Q: The target is the helix-turn-helix domain of a Eubacterium resolvase: MNLEEALKEIERLNEVIKAKDEELEILRKKKNAGRPPRGASWQKTYNEFVKLYEKGLPMVEIVAKSSSSRRTCYRYKAYYESLKKEQQEKENN

The starting antibody Fv, with heavy (HC) and light (LC) chains each numbered sequentially, is: VH: EVHLQQSGPELVKPGASVKMSCKTSGYTFTSYVMHWMKQSHGKSLEWIGGIDPENGYATYNQKFKVRATLTVGRSSSTAYMDLRSLTSEDSAVYYCVRPGGPLVQGLEVWGAGTTVTVSS VL: DIVLTQSPGSLTVSLGQRATISCRASESVLIDGVNDLHWYQQKPGQSPKLLIYRASKLHFGIPARFNGSGSGTDFALTINPVEADDVATYFCQQGLEFPYTFGGGTKLEIK

Computed backbone of the complex, before any changes:
């Protein structure tokens, strides 16, 4: 295997890793609704986020007021929205 | 006008603890996280942690989690940092820092710093 | 942790010239259209002072000769023209995730 072939294989493996990471994220959202595999501090800071988010504050204000990092606030938003979508689908059925 | 008044310099022996303060004025204390930074002489800054004064929740850099404790006195609008088991590597200037609001989003307001010297 | 690498470590320029300081992040600091990368000036014996926030926004009261640029992982602070008051150490900082991290600093001196 020459260098060029090795570089292509690395790129291919990275794409596979990316796809698996995306699948894991979806499964984590479904599995971890309400259970703190992320610890008690995660639940505290998630609840803090939800309090602000449900008031209708834009993300820039939520991040400014949060004890969590910007990246974490966006993870909380995604988690919240996935639960809301799942609840809405149950009600429609 | 926003101001962060830090407590004076500390000269201590190895193994001691120090508790430093950051008294705030000119803004609503509970509306902003207070961050703490370490700067060894001639070096860059390290983030120690941040505390939300509204609920007392603190987040720590793993490097400092065992020895640092962040607290607040809400009635006095004052943030505190307690450092334990000091060594010469803890000799540094320590800053309290308030982030900007939604429009700015950088580390906007800095205290003048508290110098800690750990002498052997 | 997001590692920020500044270059150069020190820089000597003549008054009136352009100074450019680079900051490279080990991973992107861009989320939802916002580059969470900030620049600070620190003069000897003083606390850091915010210059540029969100990569390119000039903080209130900072002279227009300071300019921030870049996105994602590559950022620059440009000072043009350099004045005597600009002798300081400059730091980049990412605010995207904890721990917040800083570049190693760039010391600006004048010939």
């Amino acid at each position: 295997m020459n260098l060029e072939e090795a570089l292509k294989e690395i790129e291919r493996l990275n794409e596979v890793i990316k796809a698996k990471d995306e699948e894991l994220e979806i499964l984590r959202k479904k599995k971890n609704a309400g259970r703190p595999p992320r610890g008690a501090s995660w639940q505290k800071t998630y609840n803090e986020f939800v309090k602000l988010y449900e008031k209708g504050l834009p993300m820039v204000e939520i991040v400014a007021k949060s004890s969590s990092s910007r990246r974490t606030c966006y993870r909380y938003k995604a988690y919240y929205e996935s639960l809301k979508k799942e609840q809405q689908e149950k009600e429609n059925n | 006008e926003v101001h962060l008044q830090q407590s004076g310099p500390e000269l201590v022996k190895p193994g001691a603890s120090v508790k430093m303060s950051c008294k705030t004025s000119g803004y609503t204390f509970t509306s902003y996280v207070m961050h703490w930074m370490k700067q060894s002489h001639g070096k860059s800054l390290e983030w120690i942690g941040g505390i939300d004064p509204e609920n007392g929740y603190a987040t720590y850099n793993q490097k400092f989690k065992v020895r640092a404790t962040l607290t607040v006195g809400r009635s006095s609008s004052t943030a505190y940092m307690d450092l334990r088991s000091l060594t010469s590597e803890d000799s540094a200037v320590y800053y309290c820092v308030r982030p900007g609001g939604p429009l700015v989003q950088g580390l906007e307001v800095w205290g003048a710093g508290t110098t800690v010297t750990v002498s052997s | 942790d997001i590692v920020l690498t500044q270059s150069p470590g020190s820089l000597t320029v003549s008054l009136g010239q352009r100074a450019t300081i680079s900051c490279r992040a080990s991973e992107s600091v861009l989320i939802d259209g916002v580059n969470d990368l900030h620049w600070y000036q620190q003069k000897p014996g003083q606390s850091p002072k915010l210059l540029i926030y969100r990569a390119s926004k000039l903080h209130f009261g900072i002279p227009a000769r300071f300019n921030g640029s870049g996105s994602g992982t590559d950022f620059a602070l440009t000072i043009n023209p350099v004045e005597a008051d600009d002798v300081a150490t400059y730091f980049c900082q990412q605010g995207l995730e904890f721990p917040y991290t800083f570049g190693g600093g760039t010391k600006l001196e004048i010939k």

A: All structures and binding effects here are predicted by computation, not measured.

Q: What does HC L103S with LC D32G do?

A: It is predicted to destabilize the complex greatly. In CDR-L1, LC Asp32 hydrogen-bonds to and rests against target Tyr74, and glycine has no side chain to do either. HC Leu103 has no consistent target contact but may support CDR-H3. The variant cannot be placed reliably, and either change could be responsible.

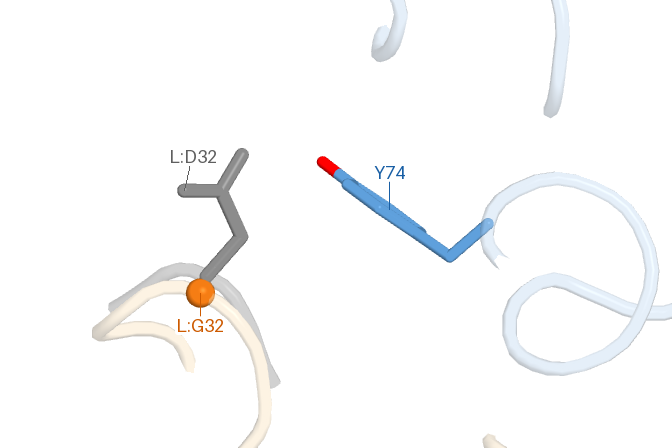
LC D32G is overlaid on the earlier pose near Tyr74, with the old side chain gray, the new orange and the target blue. Only one of the repeated predictions is pictured each time, with dashes for its possible hydrogen bonds; only those that persist from model to model count as bonds in the text.

Q: What about LC D36K/F98K?

A: Predicted binding is sharply reduced, with no trustworthy pose. LC Asp36 lies against target Arg70, so lysine there probably brings like charges together. In CDR-L3, LC Phe98 covers the target's Ser67–Ser69 loop, where a flexible, charged chain may be a poor substitute for a flat ring.

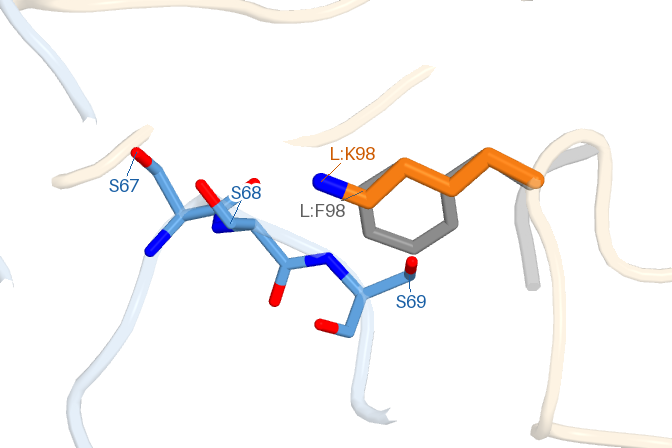
LC F98K is overlaid on the earlier pose beside target Ser67, Ser68 and Ser69.

Q: And HC N55Y with LC F98L?

A: This is a poorer predicted binder, and its placement is uncertain. Leucine keeps LC position 98 hydrophobic but offers the serine loop less surface. HC Asn55 in CDR-H2 only grazes target Glu48, and tyrosine may be too bulky there.

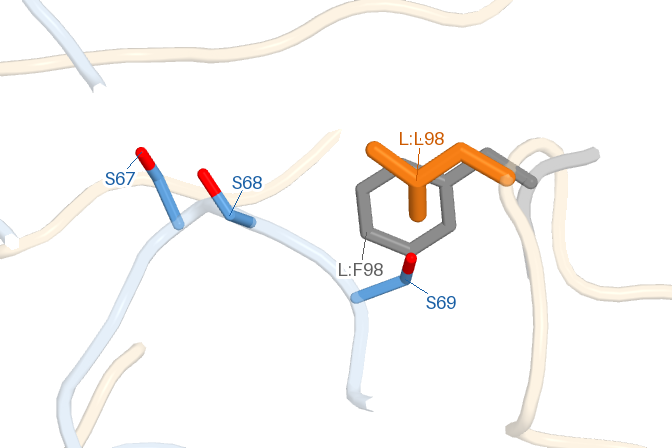
LC F98L is shown with target Ser67, Ser68 and Ser69.

Q: How does HC Y57F with LC E97V fare?

A: Predicted binding is reduced. LC Glu97 lies along target Arg71 and forms a salt bridge that valine cannot make. That seems a likelier cost than removing the hydroxyl of HC Tyr57, which just brushes target Ser67, but no dependable pose confirms it.

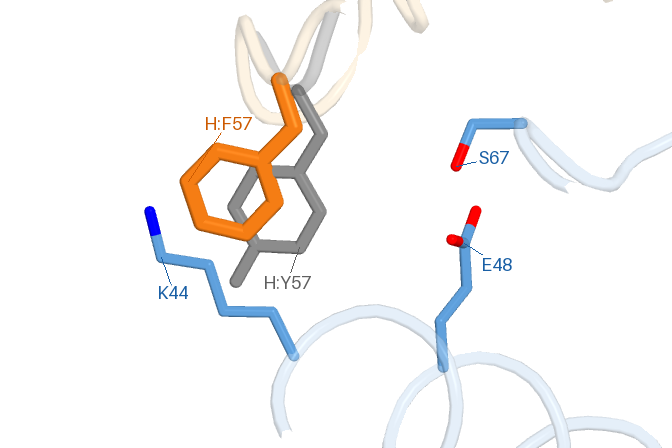
HC Y57F is overlaid on the earlier pose near target Lys44, Glu48 and Ser67.

Q: What happens with HC P102Q and LC V34K/D36R/L96I?

A: The variant is a much poorer predicted binder, without a clear pose. LC Val34 and Asp36 both touch target Arg70, so two positive replacements probably repel it. LC Leu96 contacts target Arg70 and Arg71 through packing and backbone hydrogen bonds, which branched isoleucine might disturb. Glutamine also replaces the rigid HC Pro102 against target Val60, Glu61 and Ala64.

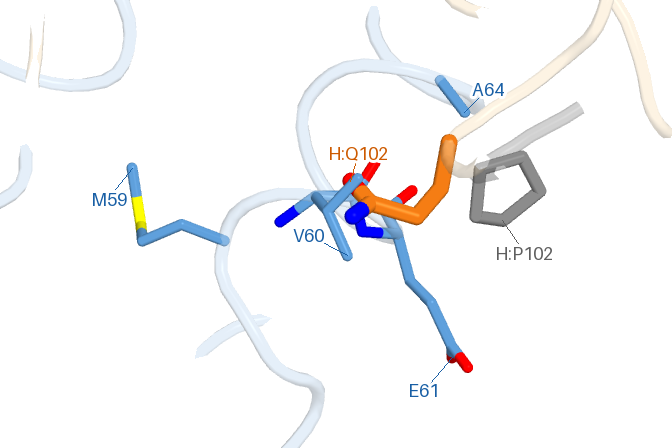
HC P102Q is overlaid on the earlier pose beside target Met59, Val60, Glu61 and Ala64.

Q: What about LC L96P/E97L?

A: The pair is predicted to destabilize the complex severely, leaving no reliable pose. Proline lacks an amide hydrogen and restricts the backbone, which could break the hydrogen bonds from LC position 96 to target Arg70 and Arg71. Leucine at 97 cannot keep the Arg71 salt bridge.

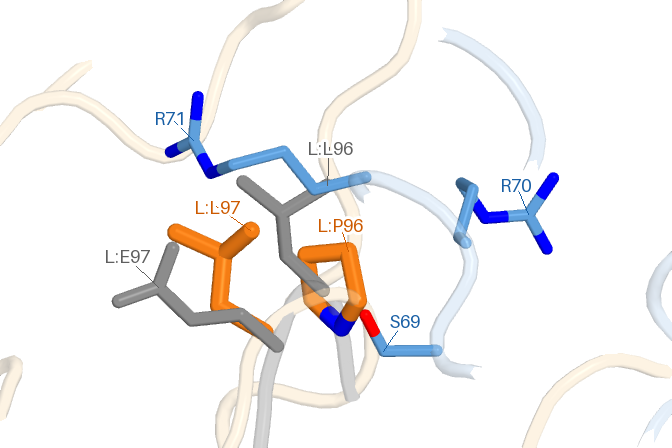
LC L96P/E97L is overlaid on the earlier pose near target Ser69, Arg70 and Arg71.

Q: And LC I31L/F98Y?

A: Predicted binding is improved, and this becomes the working design. LC Leu31 keeps isoleucine's packing on target Arg70 and Tyr74 and adds a backbone hydrogen bond to Arg70. LC Tyr98 still covers the serine loop and now hydrogen-bonds to the target's Ser67 backbone. These gains apparently outweigh losing the HC Gln105 hydrogen bond to Arg70 and the LC Glu27 salt bridge to Arg71.

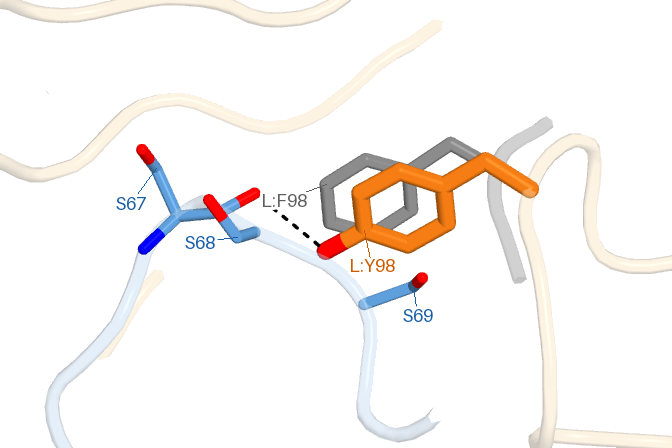
LC F98Y is shown against target Ser67, Ser68 and Ser69.

Q: What does LC S28R/L30I/A55G/Y98F do?

A: It gives a better predicted binder, so all four changes carry forward. LC Phe98 gives up the hydrogen bond but keeps the packing, suggesting that the ring matters more than the hydroxyl. LC Arg28, like serine before it, scarcely reaches target Arg71, and LC positions 30 and 55 make no lasting contact before or after. HC Asp52 gains a salt bridge to target Lys65, but the changed residues' own contacts don't explain the improvement.

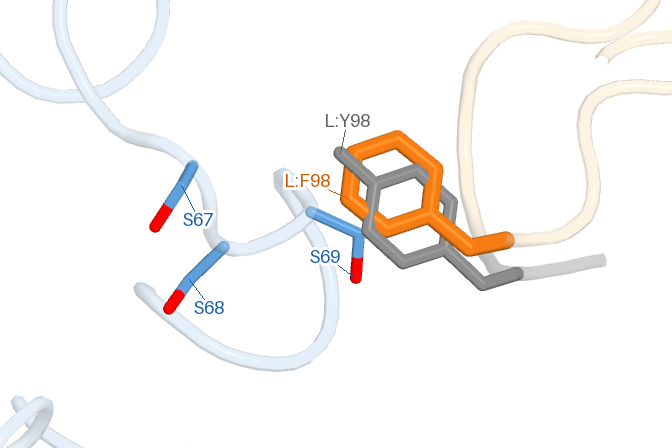
LC Y98F is shown beside target Ser67, Ser68 and Ser69.

Q: How about HC S31N/Y57D?

A: Predicted binding is greatly reduced. In the working design, HC Tyr57 rests on target Lys44 and Glu48. Aspartate instead pairs with target Lys65, and the pose shifts, taking HC position 31 from the edge of target Ala64 and Lys65 to that of target Glu54 and Lys55. The new salt bridge seems poor compensation for the ring's packing.

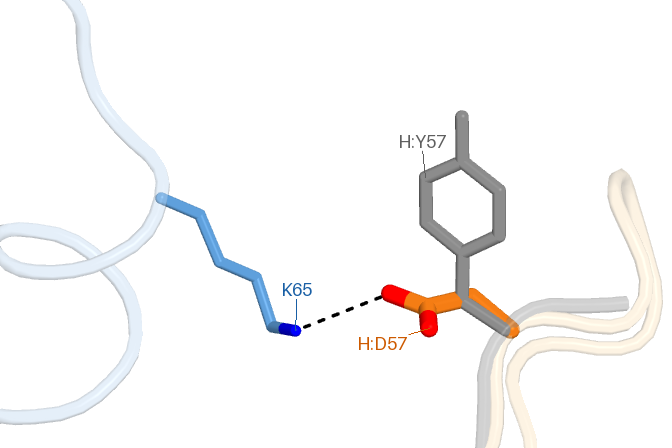
HC Y57D is shown near target Lys65, with the old binder overlaid on the new pose.

Q: What about HC V33G/P102F?

A: This is predicted to stabilize the complex and becomes the working design. In CDR-H1, HC Gly33 loses valine's contact with target Ser66 but keeps the backbone hydrogen bond to target Ala64, on which HC Pro99 now packs. Removing the side chain may let the surfaces settle closer. HC Phe102 touches target Pro58 and Glu61, where proline touched Val60 and Glu61.

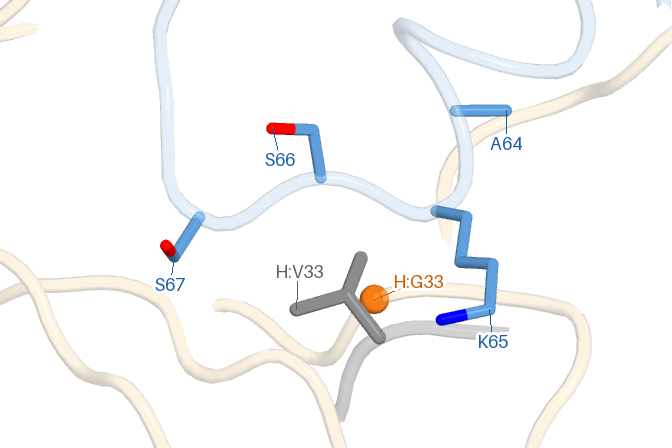
HC V33G is shown with target Ala64, Lys65, Ser66 and Ser67.

Q: And HC G33F with LC L96G?

A: The result is a far poorer predicted binder that cannot be positioned with confidence. Phenylalanine probably crowds the backbone contact between HC Gly33 and target Ala64. Glycine at LC position 96 removes leucine's packing on target Arg71 and may loosen the backbone hydrogen bond there.

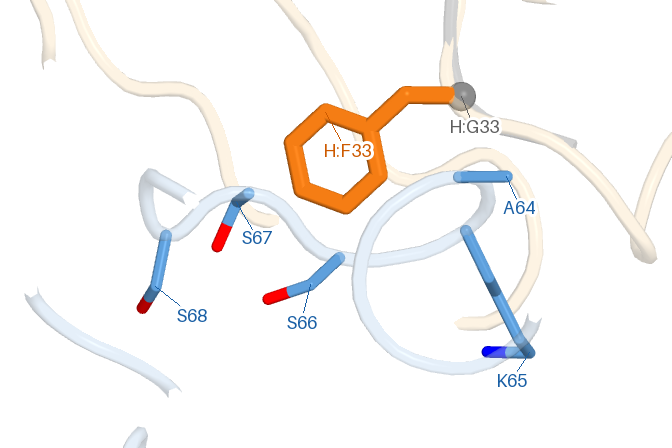
HC G33F is overlaid on the earlier pose beside target Ala64 through Ser68.

Q: What comes of HC Y57K with LC L31Y?

A: Predicted binding is heavily reduced, and no convincing pose emerges. Lysine replaces the HC Tyr57 ring with a positive charge near target Lys44, though Glu48 is also close. Tyrosine may be too large for the space LC Leu31 fills against target Arg70 and Tyr74.

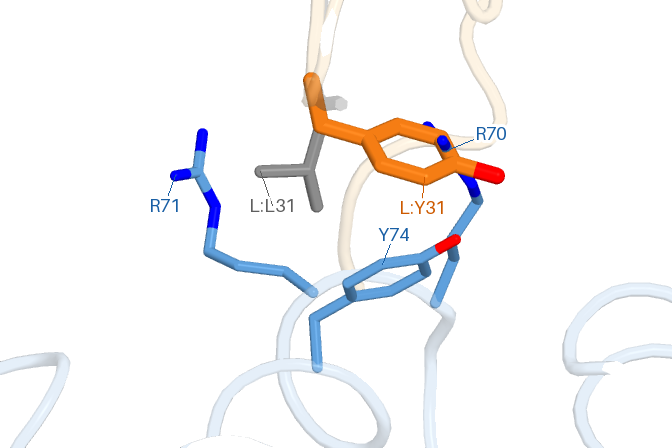
LC L31Y is overlaid on the earlier pose near target Arg70, Arg71 and Tyr74.

Q: How does HC G33V with LC L31I fare?

A: Restoring these starting residues is predicted to destabilize the complex strongly. HC Val33 loses the hydrogen bond to target Ala64 and only skims Ser66 and Ser67. HC Asp52 and Glu54 lose their salt bridges to target Lys65, and Asp52 ends up near the like-charged target Glu48.

LC Ile31 keeps leucine's contacts and adds target Arg71, LC Glu27 regains its salt bridge, and HC Phe102 reaches target Val60. The losses fall on the HC side, which points to valine without proving it.

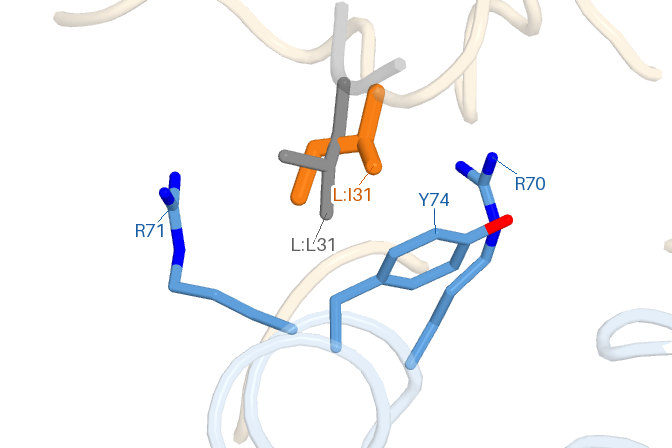
LC L31I is shown with target Arg70, Arg71 and Tyr74.

Q: What about HC E54Y with LC F98T?

A: It is a much poorer predicted binder. HC Tyr54 still lies against target Lys65 but lacks glutamate's salt bridge, and the small LC Thr98 leaves the serine loop nearly uncovered, just reaching Ser69. HC Asn55 and Tyr57 also let go of target Glu48. New contacts from HC Tyr57 and Thr59 to target Ser67, and from Tyr57 to target Thr45, apparently don't compensate.

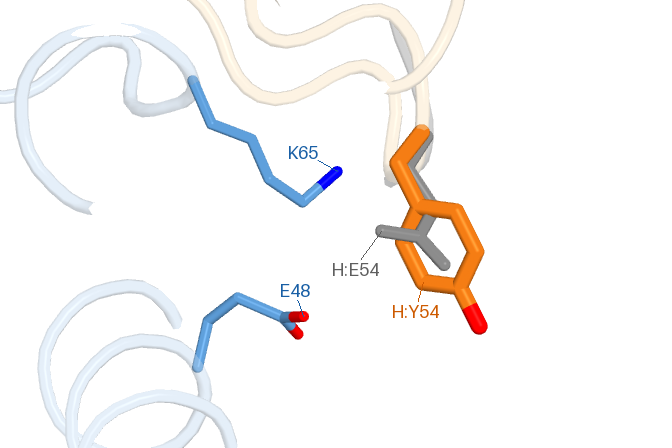
HC E54Y is shown near target Glu48 and Lys65, with the old binder overlaid on the new pose.

Q: And LC D36T/E97V?

A: Predicted binding is drastically reduced, and the pose is unresolved. In the working design, LC Asp36 forms a salt bridge with target Arg70, and LC Glu97 with Arg71. Neutral replacements probably leave both arginines without these partners.

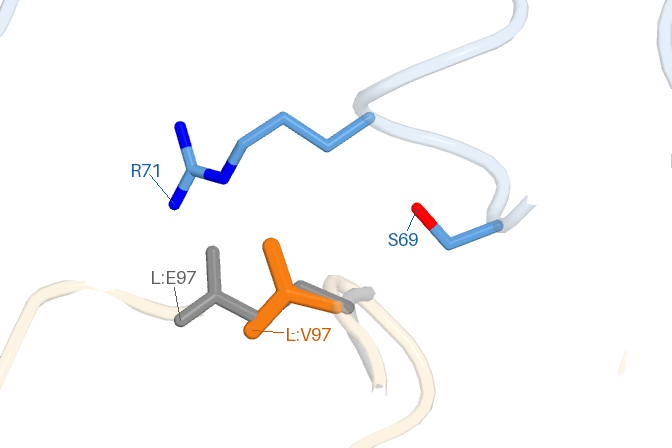
LC E97V is overlaid on the earlier pose beside target Ser69 and Arg71.

Q: What does HC F102P with LC V34I do?

A: Predicted binding is essentially unchanged, so the working design stays. HC Pro102 keeps target Glu61 but loses Pro58, while LC Ile34 sits against target Arg70 as valine does. Unless the two changes offset each other, the earlier gain from HC V33G/P102F probably owes more to glycine.

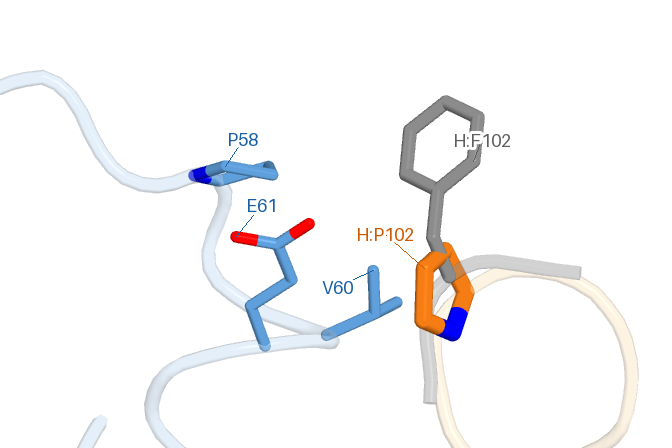
HC F102P is shown with target Pro58, Val60 and Glu61.

Q: Which design is best overall?

A: The one carrying HC V33G/P102F and LC S28R/L30I/I31L/A55G, a far better predicted binder than the start, with a confidently modelled interface: VH: EVHLQQSGPELVKPGASVKMSCKTSGYTFTSYGMHWMKQSHGKSLEWIGGIDPENGYATYNQKFKVRATLTVGRSSSTAYMDLRSLTSEDSAVYYCVRPGGFLVQGLEVWGAGTTVTVSS VL: DIVLTQSPGSLTVSLGQRATISCRASERVILDGVNDLHWYQQKPGQSPKLLIYRGSKLHFGIPARFNGSGSGTDFALTINPVEADDVATYFCQQGLEFPYTFGGGTKLEIK

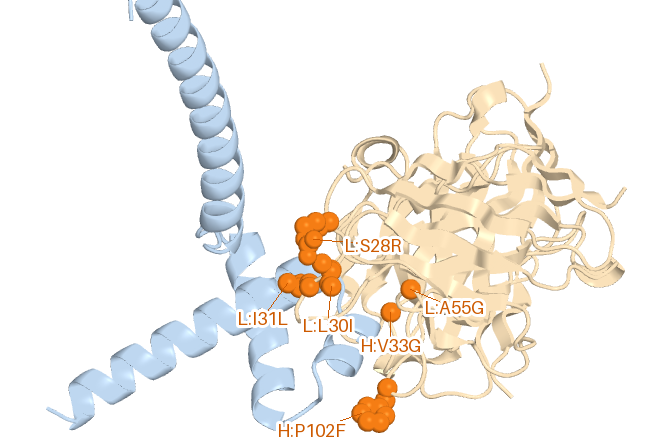
The final complex is shown with the target pale blue, the binder pale orange and the side chains that differ from the start as orange spheres.

Q: What does this target want from a binder?

A: The predictions favor acidic partners for its positive residues: LC Asp36 for Arg70, LC Glu97 for Arg71, and HC Asp52 and Glu54 for Lys65. They favor aromatic rings at LC 98, over the target's serine loop, and at HC 57, against its Lys44 and Glu48. Medium aliphatic side chains at LC 31, 34 and 96 pack around the arginines, and LC Asp32 holds target Tyr74. Glycine at HC 33 appears to suit the close backbone approach to target Ala64, while HC 102 seems to accept either proline or phenylalanine.

Since every variant combines changes, each preference is an inference. The predictions argue against positive charge near target Arg70, removing the acids or rings, adding bulk at HC 33 or LC 31, and placing proline or glycine at LC 96.